# Filling a greasy pocket ringed with charge: a nanobody against a secreted *Streptomyces* protein

Some protein surfaces ask for two kinds of chemistry at once. This one, on a secreted protein from *Streptomyces*, sets aromatic and aliphatic side chains close to acidic residues, a basic residue and exposed stretches of backbone. A binder must cover the greasy part without stranding the polar groups around it. The binder here is a nanobody, a single antibody domain that reaches its target through three loops, CDR1 to CDR3.

Every structure and every outcome below was computed; nobody has measured whether any of these designs binds.

Target sequence: MHARTTICAVVLLLAATACAGPGHTDEPDARPKQATAKPVPAAGALKIGVGHHWSDTDTDGSHISGTTTVMGYTQPAKGATLSDDVTDVPHPVWATLDVRLCADATSTTVMASQTPWSLGFPDGTRGRAPLFSGSGVPKPEYPTGSAAVRPGSCLRGKITFAVERGTRPDQVIYDVESRDPVGWAVPAA

Starting nanobody: EVQLQASGGGLVQAGGSLRLSCAASGSSINRYVVAWYRQSPGKERELVAKSSDGWRLLADSVKGRFTISNDAAKNTVDLQMNSLKPEDTAVYYCNAEDLRPYGPKFRAYEVWGQGTQVTVSS

This is the structural model for those sequences.
């Protein structure tokens, strides 16, 4: 029996023990939109503009390394002409994340993609990059698929997200499977 | 290795409906950006619809008539085509691009399904 997430309503039985329970009737707490409170940057989050240097081994055993930087975050996005029906996000506000990847001169070719990017929200939820390209997204676009970045070169572009009206992320997350996630703090509006 | 199978094509009268299905085997279709393309004789293949992680794009020529949706239980991405017109006649193809987070392993590939014919008669 997997007892980690209980279900705690049940068990014992015995008299006085019944009081050890789960019974934290939660406080009434809608997760209000603390619209006036500014989010505090997560511990360890980088400031926008600060580069994150990384190194890794590609699938063929070759060395890859580079610097990944969040150059900016804009909500609402400038130049977006998307209709609301392109996303399942209710009442969307468009946002852009401007990112840059520079491959070290000592690296082999690095592949750039929107895939590792997501937004982190104060309630602990994440919104992954939708890997969406089409008419109406702000330019220049960061690759939704995969684009080569040669040693000593950089690639910069925008990733478009839908954010529910009245909400705002508190960080941008770069999450590559083989490495620990890295975050950049999103300034309060 | 993911493999795609497109199905649901056929002959239909103008104004009718068809539902195409792009079924994946070997991997979950939800890890991919899935698109429907079509190709009419003598024309280049064109994008019809794309689905990625709760986002969707429809070509202007099909907006309001077609919808794209994922069915996780069947491991499919479906194209519902309503109010069909003779100009929708084409071979329809589905395509999947890798959605997996960028890792140490380079992965730049896409997979195509076989085409399914849609014919809309006047």

Numbers simply count along each chain, not by an antibody scheme.

In the starting model, CDR2 did most of the work. The binder's W55 sat among the target's L82, V86, W94, P130, F132, F161 and A162. Beside it, R56 formed a salt bridge with D88 and its side chain hydrogen-bonded to the backbone of D85. D53 paired with R128, and S52 bonded to the backbone of P130. V33 in CDR1 and L99 in CDR3 both rested on L131, while F106 in CDR3 touched M111. Each design below changed the template, meaning the best design so far.

## 1. W55→R and P104→G

This design put arginine at the CDR2 tryptophan and glycine at a CDR3 proline. It was predicted to bind worse, so the template stayed as it was. W55 had filled the greasy pocket, whereas P104 had only brushed D56, I64, V176 and S178. The new pose was too uncertain to read, but a likely factor is the loss of a large aromatic surface in exchange for a charge.

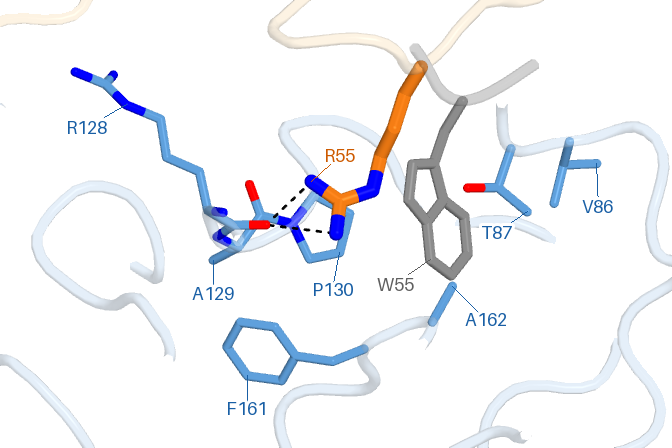
W55→R near the target's V86, P130, F161 and A162, with the old side chain gray, the new one orange and target residues blue. Throughout, dashed lines are the polar contacts of just the one model drawn; the description keeps to bonds found in a majority of the models.

## 2. R56→F and L99→K

Here CDR2 lost an arginine and CDR3 gained a lysine. The pair was predicted to be strongly deleterious, and neither edit was kept. R56 had bridged to D88 and bonded to the backbone of D85; L99 had rested on L131. No reliable new contacts could be read. Phenylalanine has no charge with which to answer D88, which may explain part of the drop, though the lysine could share the blame.

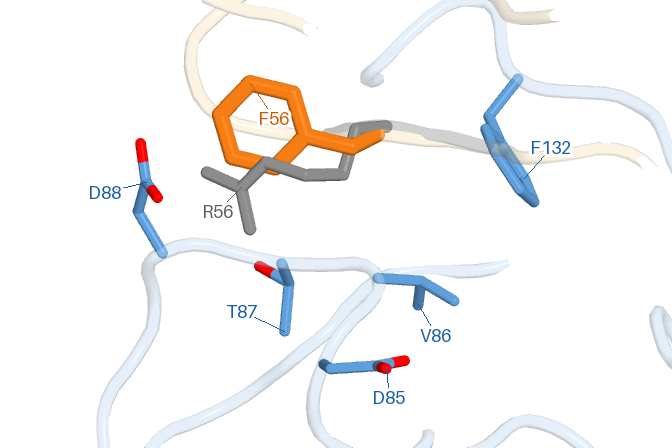
R56→F laid onto the earlier design's pose, near the target's D85, V86, D88 and F132.

## 3. W55→I and Y102→N

Isoleucine replaced the CDR2 tryptophan, and asparagine a CDR3 tyrosine. Predicted affinity was much lower, and the template was unchanged. Y102 had been only loosely near T115, V176 and E177, while W55 touched nine target residues. The variant's own contacts could not be trusted. Isoleucine is greasy but smaller than tryptophan and not aromatic, so it probably filled the pocket less well.

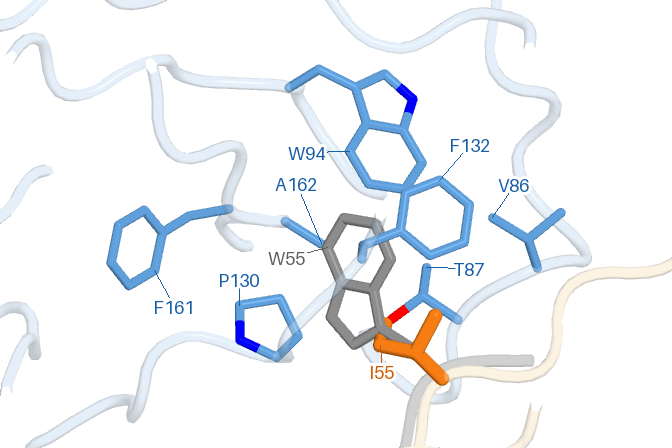
W55→I near the target's V86, W94, F132, F161 and A162.

## 4. W55→R and L99→F

Arginine returned at position 55, this time with phenylalanine in place of L99 in CDR3. The design underperformed the template in silico and was set aside. L99→F kept a hydrophobic side chain where L131 had been covered, while W55→R again put a charge among greasy residues. That swap is the likelier problem, but the pair was not separated and the pose was unclear.

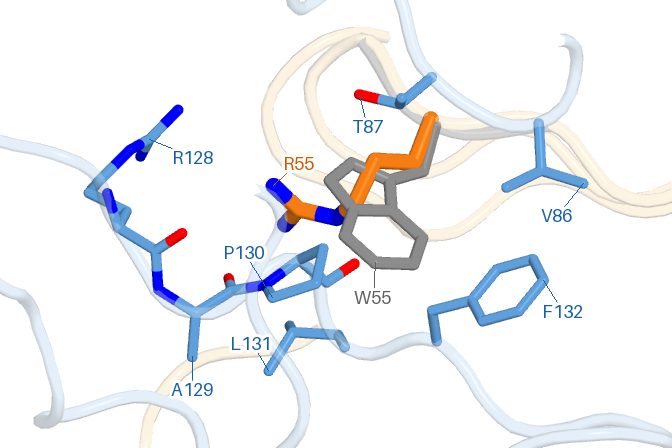
W55→R laid onto the earlier design's pose, near the target's V86, P130, L131 and F132.

## 5. D98→W and P101→A

Both edits fell in CDR3, and together they were predicted to weaken binding. The template carried on unaltered. D98 had made no lasting contact; W98 settled against the target's P28. P101 had sat near T115 and D175, and the smaller A101 stayed near T115 alone. The pose moved, and the neighboring L99 lost L131. The new tryptophan contact perhaps did not repay that loss.

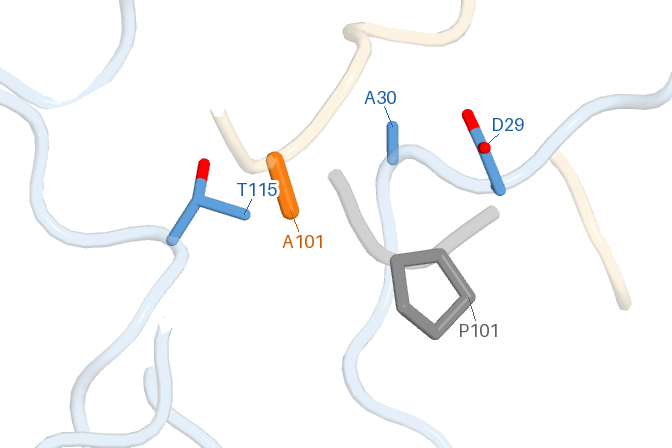
P101→A with the old binder laid onto the new pose, near the target's A30 and T115.

## 6. S52→E and L99→Q

Glutamate entered CDR2 and glutamine CDR3. This design was predicted to bind far more weakly, so both edits were dropped. S52 had used its side chain to hydrogen-bond to the backbone of P130, and L99 had covered L131. The modelled pose was not dependable enough to show what replaced them. Glutamine is polar, so it was probably a poorer partner for L131; glutamate added both bulk and charge at 52.

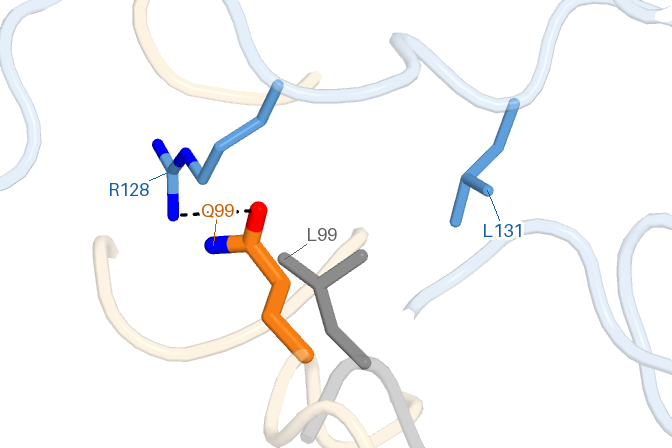
L99→Q near the target's R128 and L131.

## 7. L99→H and K105→N

These two CDR3 edits were predicted to be beneficial, and both were carried into a new template. H99 still touched L131, added G145, and hydrogen-bonded through its side chain to the backbone of T144 and through its own backbone to T115. K105 had only skirted D58 and T59. N105 bonded to D58 and to the backbone of T109 and M111, and packed against I64 and V110. F106 also gained S113, P116 and V176 as the pose shifted. The small polar asparagine seems to suit this mixed surface, but the gain belongs to the pair.

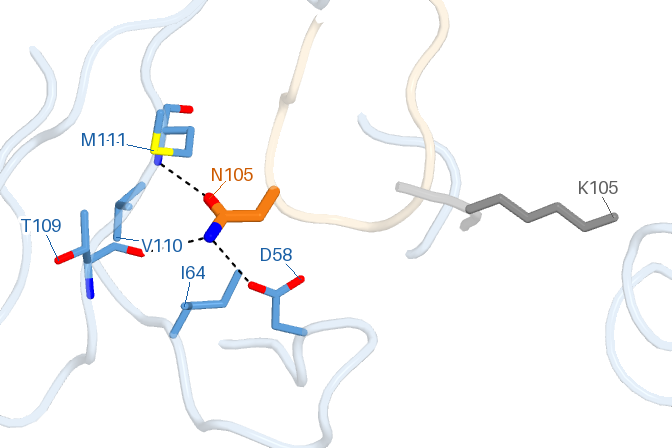
K105→N with the old binder laid onto the new pose, near the target's D58, I64, T109, V110 and M111.

## 8. W55→F, Y102→E and F106→G

One edit in CDR2 joined two in CDR3. The trio was predicted to be deleterious, and the template held. F55 remained against W94, P130, F132 and A162 but lost V86, T160 and F161. G106 gave up the packing that F106 had made on S113, P116 and V176, while position 102 had no steady contact before or after. P104 and N105 lost contacts too. Smaller side chains at 55 and 106 probably left less surface buried.

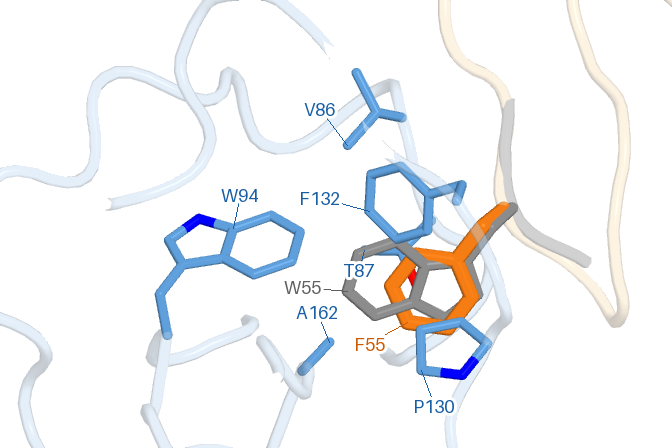
W55→F with the old binder laid onto the new pose, near the target's V86, W94, P130, F132 and A162.

## 9. D53→V and F106→Y

Valine took the place of an aspartate in CDR2, and tyrosine that of a phenylalanine in CDR3. The change was predicted to be about neutral, and neither edit was adopted. In this template's pose D53 was merely close to A129 and P130; V53 lay against R128. Y106 kept all four neighbors of F106: S113, T115, P116 and V176. K50 and S52 also gained contact with F132, yet the contacts do not show why this brought no net gain.

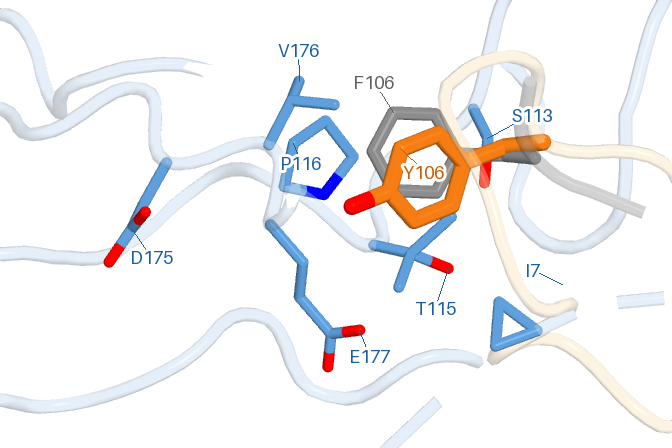
F106→Y near the target's S113, T115, P116 and V176.

## 10. W55→R and F106→Y

The same tyrosine now came with arginine at 55. Predicted affinity was lower, and the template did not move. R55 kept only P130 and F132 from the tryptophan's broad set of neighbors. Y106 held its packing and added a side-chain hydrogen bond to the backbone of D175. Since F106→Y had also featured in the neutral pair, W55→R is the more likely cause, probably through lost aromatic contact.

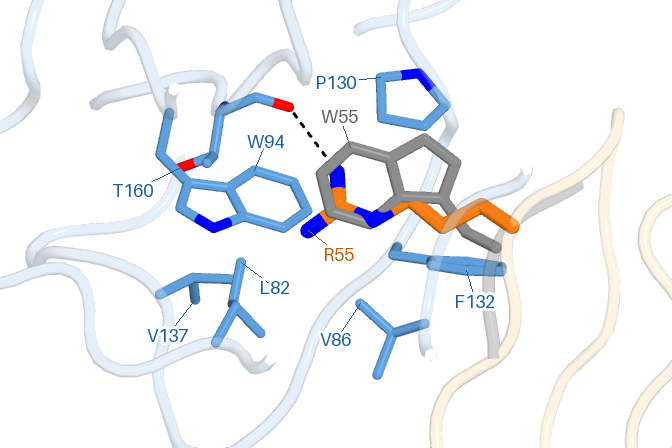
W55→R near the target's L82, V86, W94, P130, F132 and T160.

## 11. R31→N, F106→Y and A108→V

This design combined a CDR1 edit with two in CDR3. It outperformed the template in silico, and all three edits were carried forward. R31 had no steady partner, and N31 came only loosely near E27. Y106 kept the packing of F106, while V108 pressed on G145 where A108 had just grazed S146. H99 lost its backbone bond to T115. Valine's larger greasy side chain may have helped, but no design tested it alone.

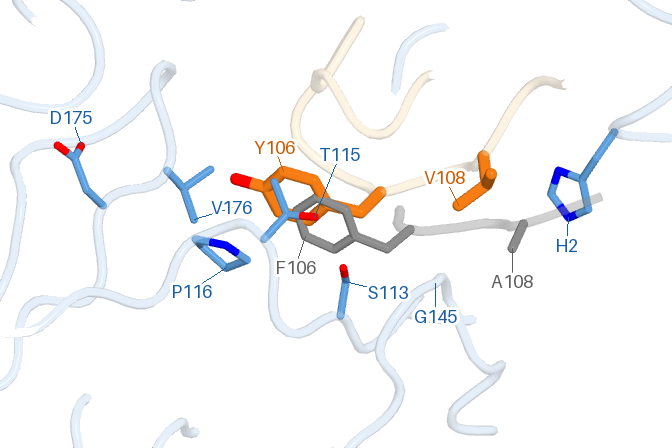
F106→Y and A108→V near the target's S113, T115, P116, G145 and V176.

## 12. L57→I, Y106→K and Y109→D

These edits, one in CDR2 and two in CDR3, were predicted to weaken binding greatly. The template remained in place. I57 kept F132 but lost G134, and position 109 had no steady contact either way. K106 lost the firm packing of Y106 on S113, T115, P116 and V176. A flexible charged chain in place of an aromatic ring is a plausible main cause, although W55 also lost T160.

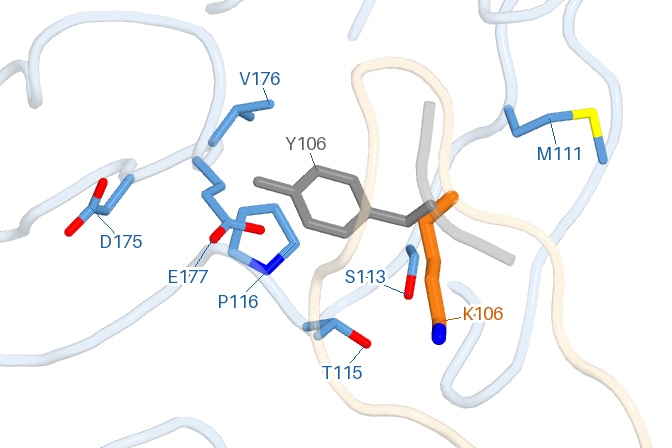
Y106→K near the target's M111, S113, T115, P116 and V176.

## 13. S52→P and R100→Y

Proline went into CDR2 and tyrosine into CDR3. The result was predicted to be much worse, and both edits were discarded. S52 had bonded through its side chain to the backbone of P130; R100 had only hovered near A30. The new arrangement could not be read with confidence. Proline's side chain cannot form a hydrogen bond, so that link was presumably lost.

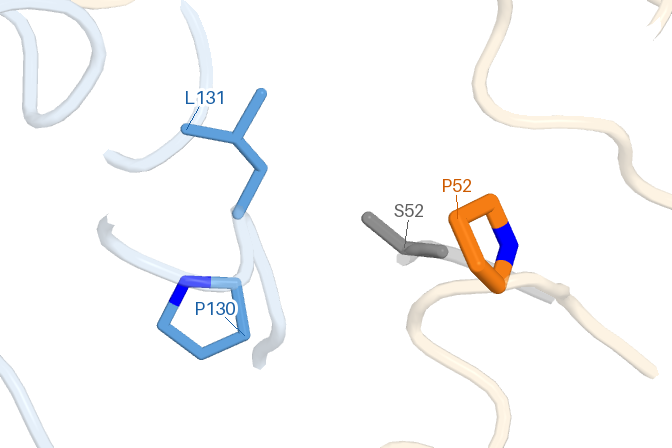
S52→P laid onto the earlier design's pose, near the target's P130 and L131.

## 14. G26→S, N105→R and V108→I

This trio touched CDR1 once and CDR3 twice. It was predicted to bind far less tightly, leaving the template as before. R105 formed a salt bridge with D58 but lost I64, V110, M111 and the bonds to the backbone of T109 and M111. I108 kept G145 and added S146, while S26 lost a loose approach to H24 and T25. H99 and Y106 lost contacts as well. Charge pairing with D58 apparently did not make up for asparagine's wider set of contacts.

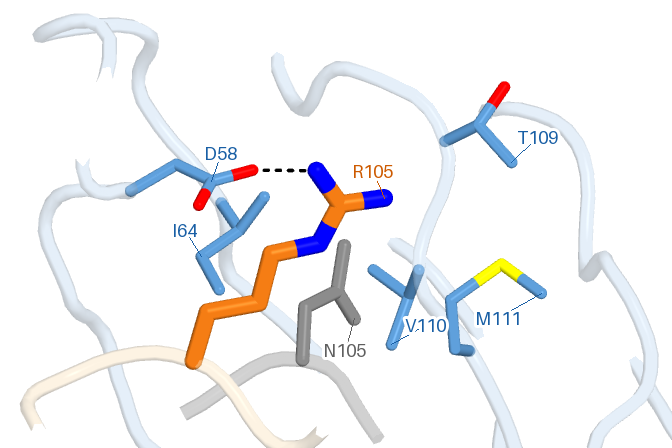
N105→R near the target's D58, I64, T109, V110 and M111.

## 15. V33→T, P101→A and V108→I

One CDR1 edit and two CDR3 edits made up this design, which was predicted to bind worse. Nothing was carried forward. T33 only grazed L131, where V33 had packed firmly. Position 101 had no steady contact before or after, and I108 stayed on G145. R56 also lost its packing on V86. Threonine's added polarity may have suited L131 less well, but the three edits cannot be told apart.

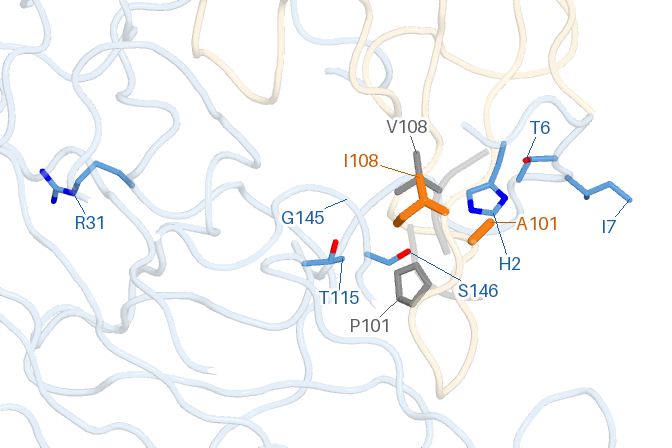
V108→I and P101→A near the target's T6, T115, G145 and S146.

## 16. G26→M, G54→S and R56→Y

A CDR1 edit was joined by two neighbors in CDR2. Predicted affinity fell sharply, and the template stood. Y56 kept a backbone bond with V86 but lost the salt bridge to D88 and the bond to the backbone of D85. S54 lost its backbone bond with D88, and M26 found no steady partner. As the pose shifted, V33, S52 and D53 let go of L131, P130 and R128. New contacts from K50 and W55 did not offset this, perhaps because an uncharged tyrosine cannot pair with D88.

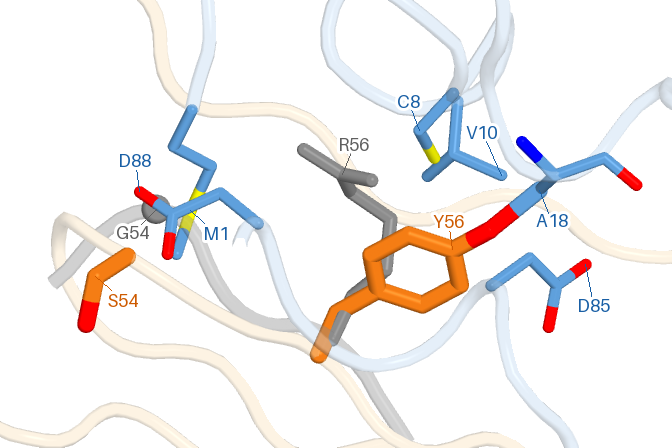
R56→Y and G54→S with the old binder laid onto the new pose, near the target's D85 and D88.

## The final design

The best design overall was the one from trial 11, carrying R31→N, L99→H, K105→N, F106→Y and A108→V. It was predicted to bind far more tightly than the start, with moderate confidence in its modelled interface.

Final nanobody: EVQLQASGGGLVQAGGSLRLSCAASGSSINNYVVAWYRQSPGKERELVAKSSDGWRLLADSVKGRFTISNDAAKNTVDLQMNSLKPEDTAVYYCNAEDHRPYGPNYRVYEVWGQGTQVTVSS

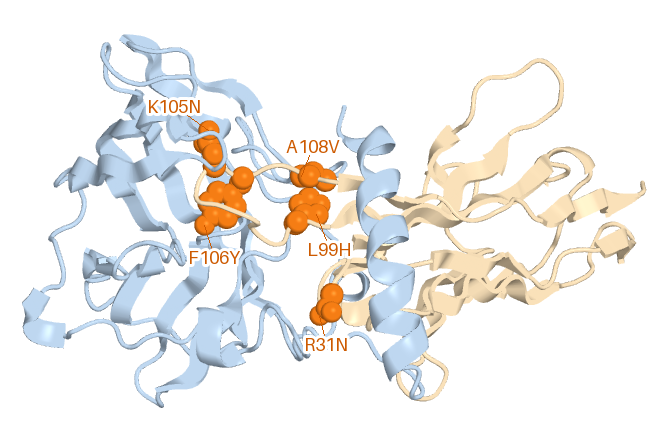
The whole final complex, with the target pale blue, the binder pale orange and the side chains that differ from the start shown as orange spheres.

## What this target wants from a binder

The predictions favor keeping CDR2 as it began. Position 55 wants tryptophan: arginine, isoleucine and phenylalanine all appeared only in designs that fell behind. Position 56 wants arginine, to answer D88 and reach the backbone of D85; both aromatic replacements came with large predicted losses. Serine at 52 suits the backbone of P130, and glutamate and proline there fared badly, though always with partners. Aspartate at 53 looks less critical, since valine there was part of a neutral pair.

In CDR3, the predictions favor histidine at 99, asparagine at 105 beside D58 and M111, and an aromatic residue at 106 against P116 and V176. Glycine and lysine at 106 both featured in losing designs. Valine at 108 appeared in a winning trio, while the larger isoleucine appeared only in losing ones. In CDR1, a greasy residue at 33 seems to suit L131.

What to avoid is charge in the tryptophan pocket, and trading a broad set of contacts for a single salt bridge. Because every design changed at least two residues, these are leanings rather than isolated effects.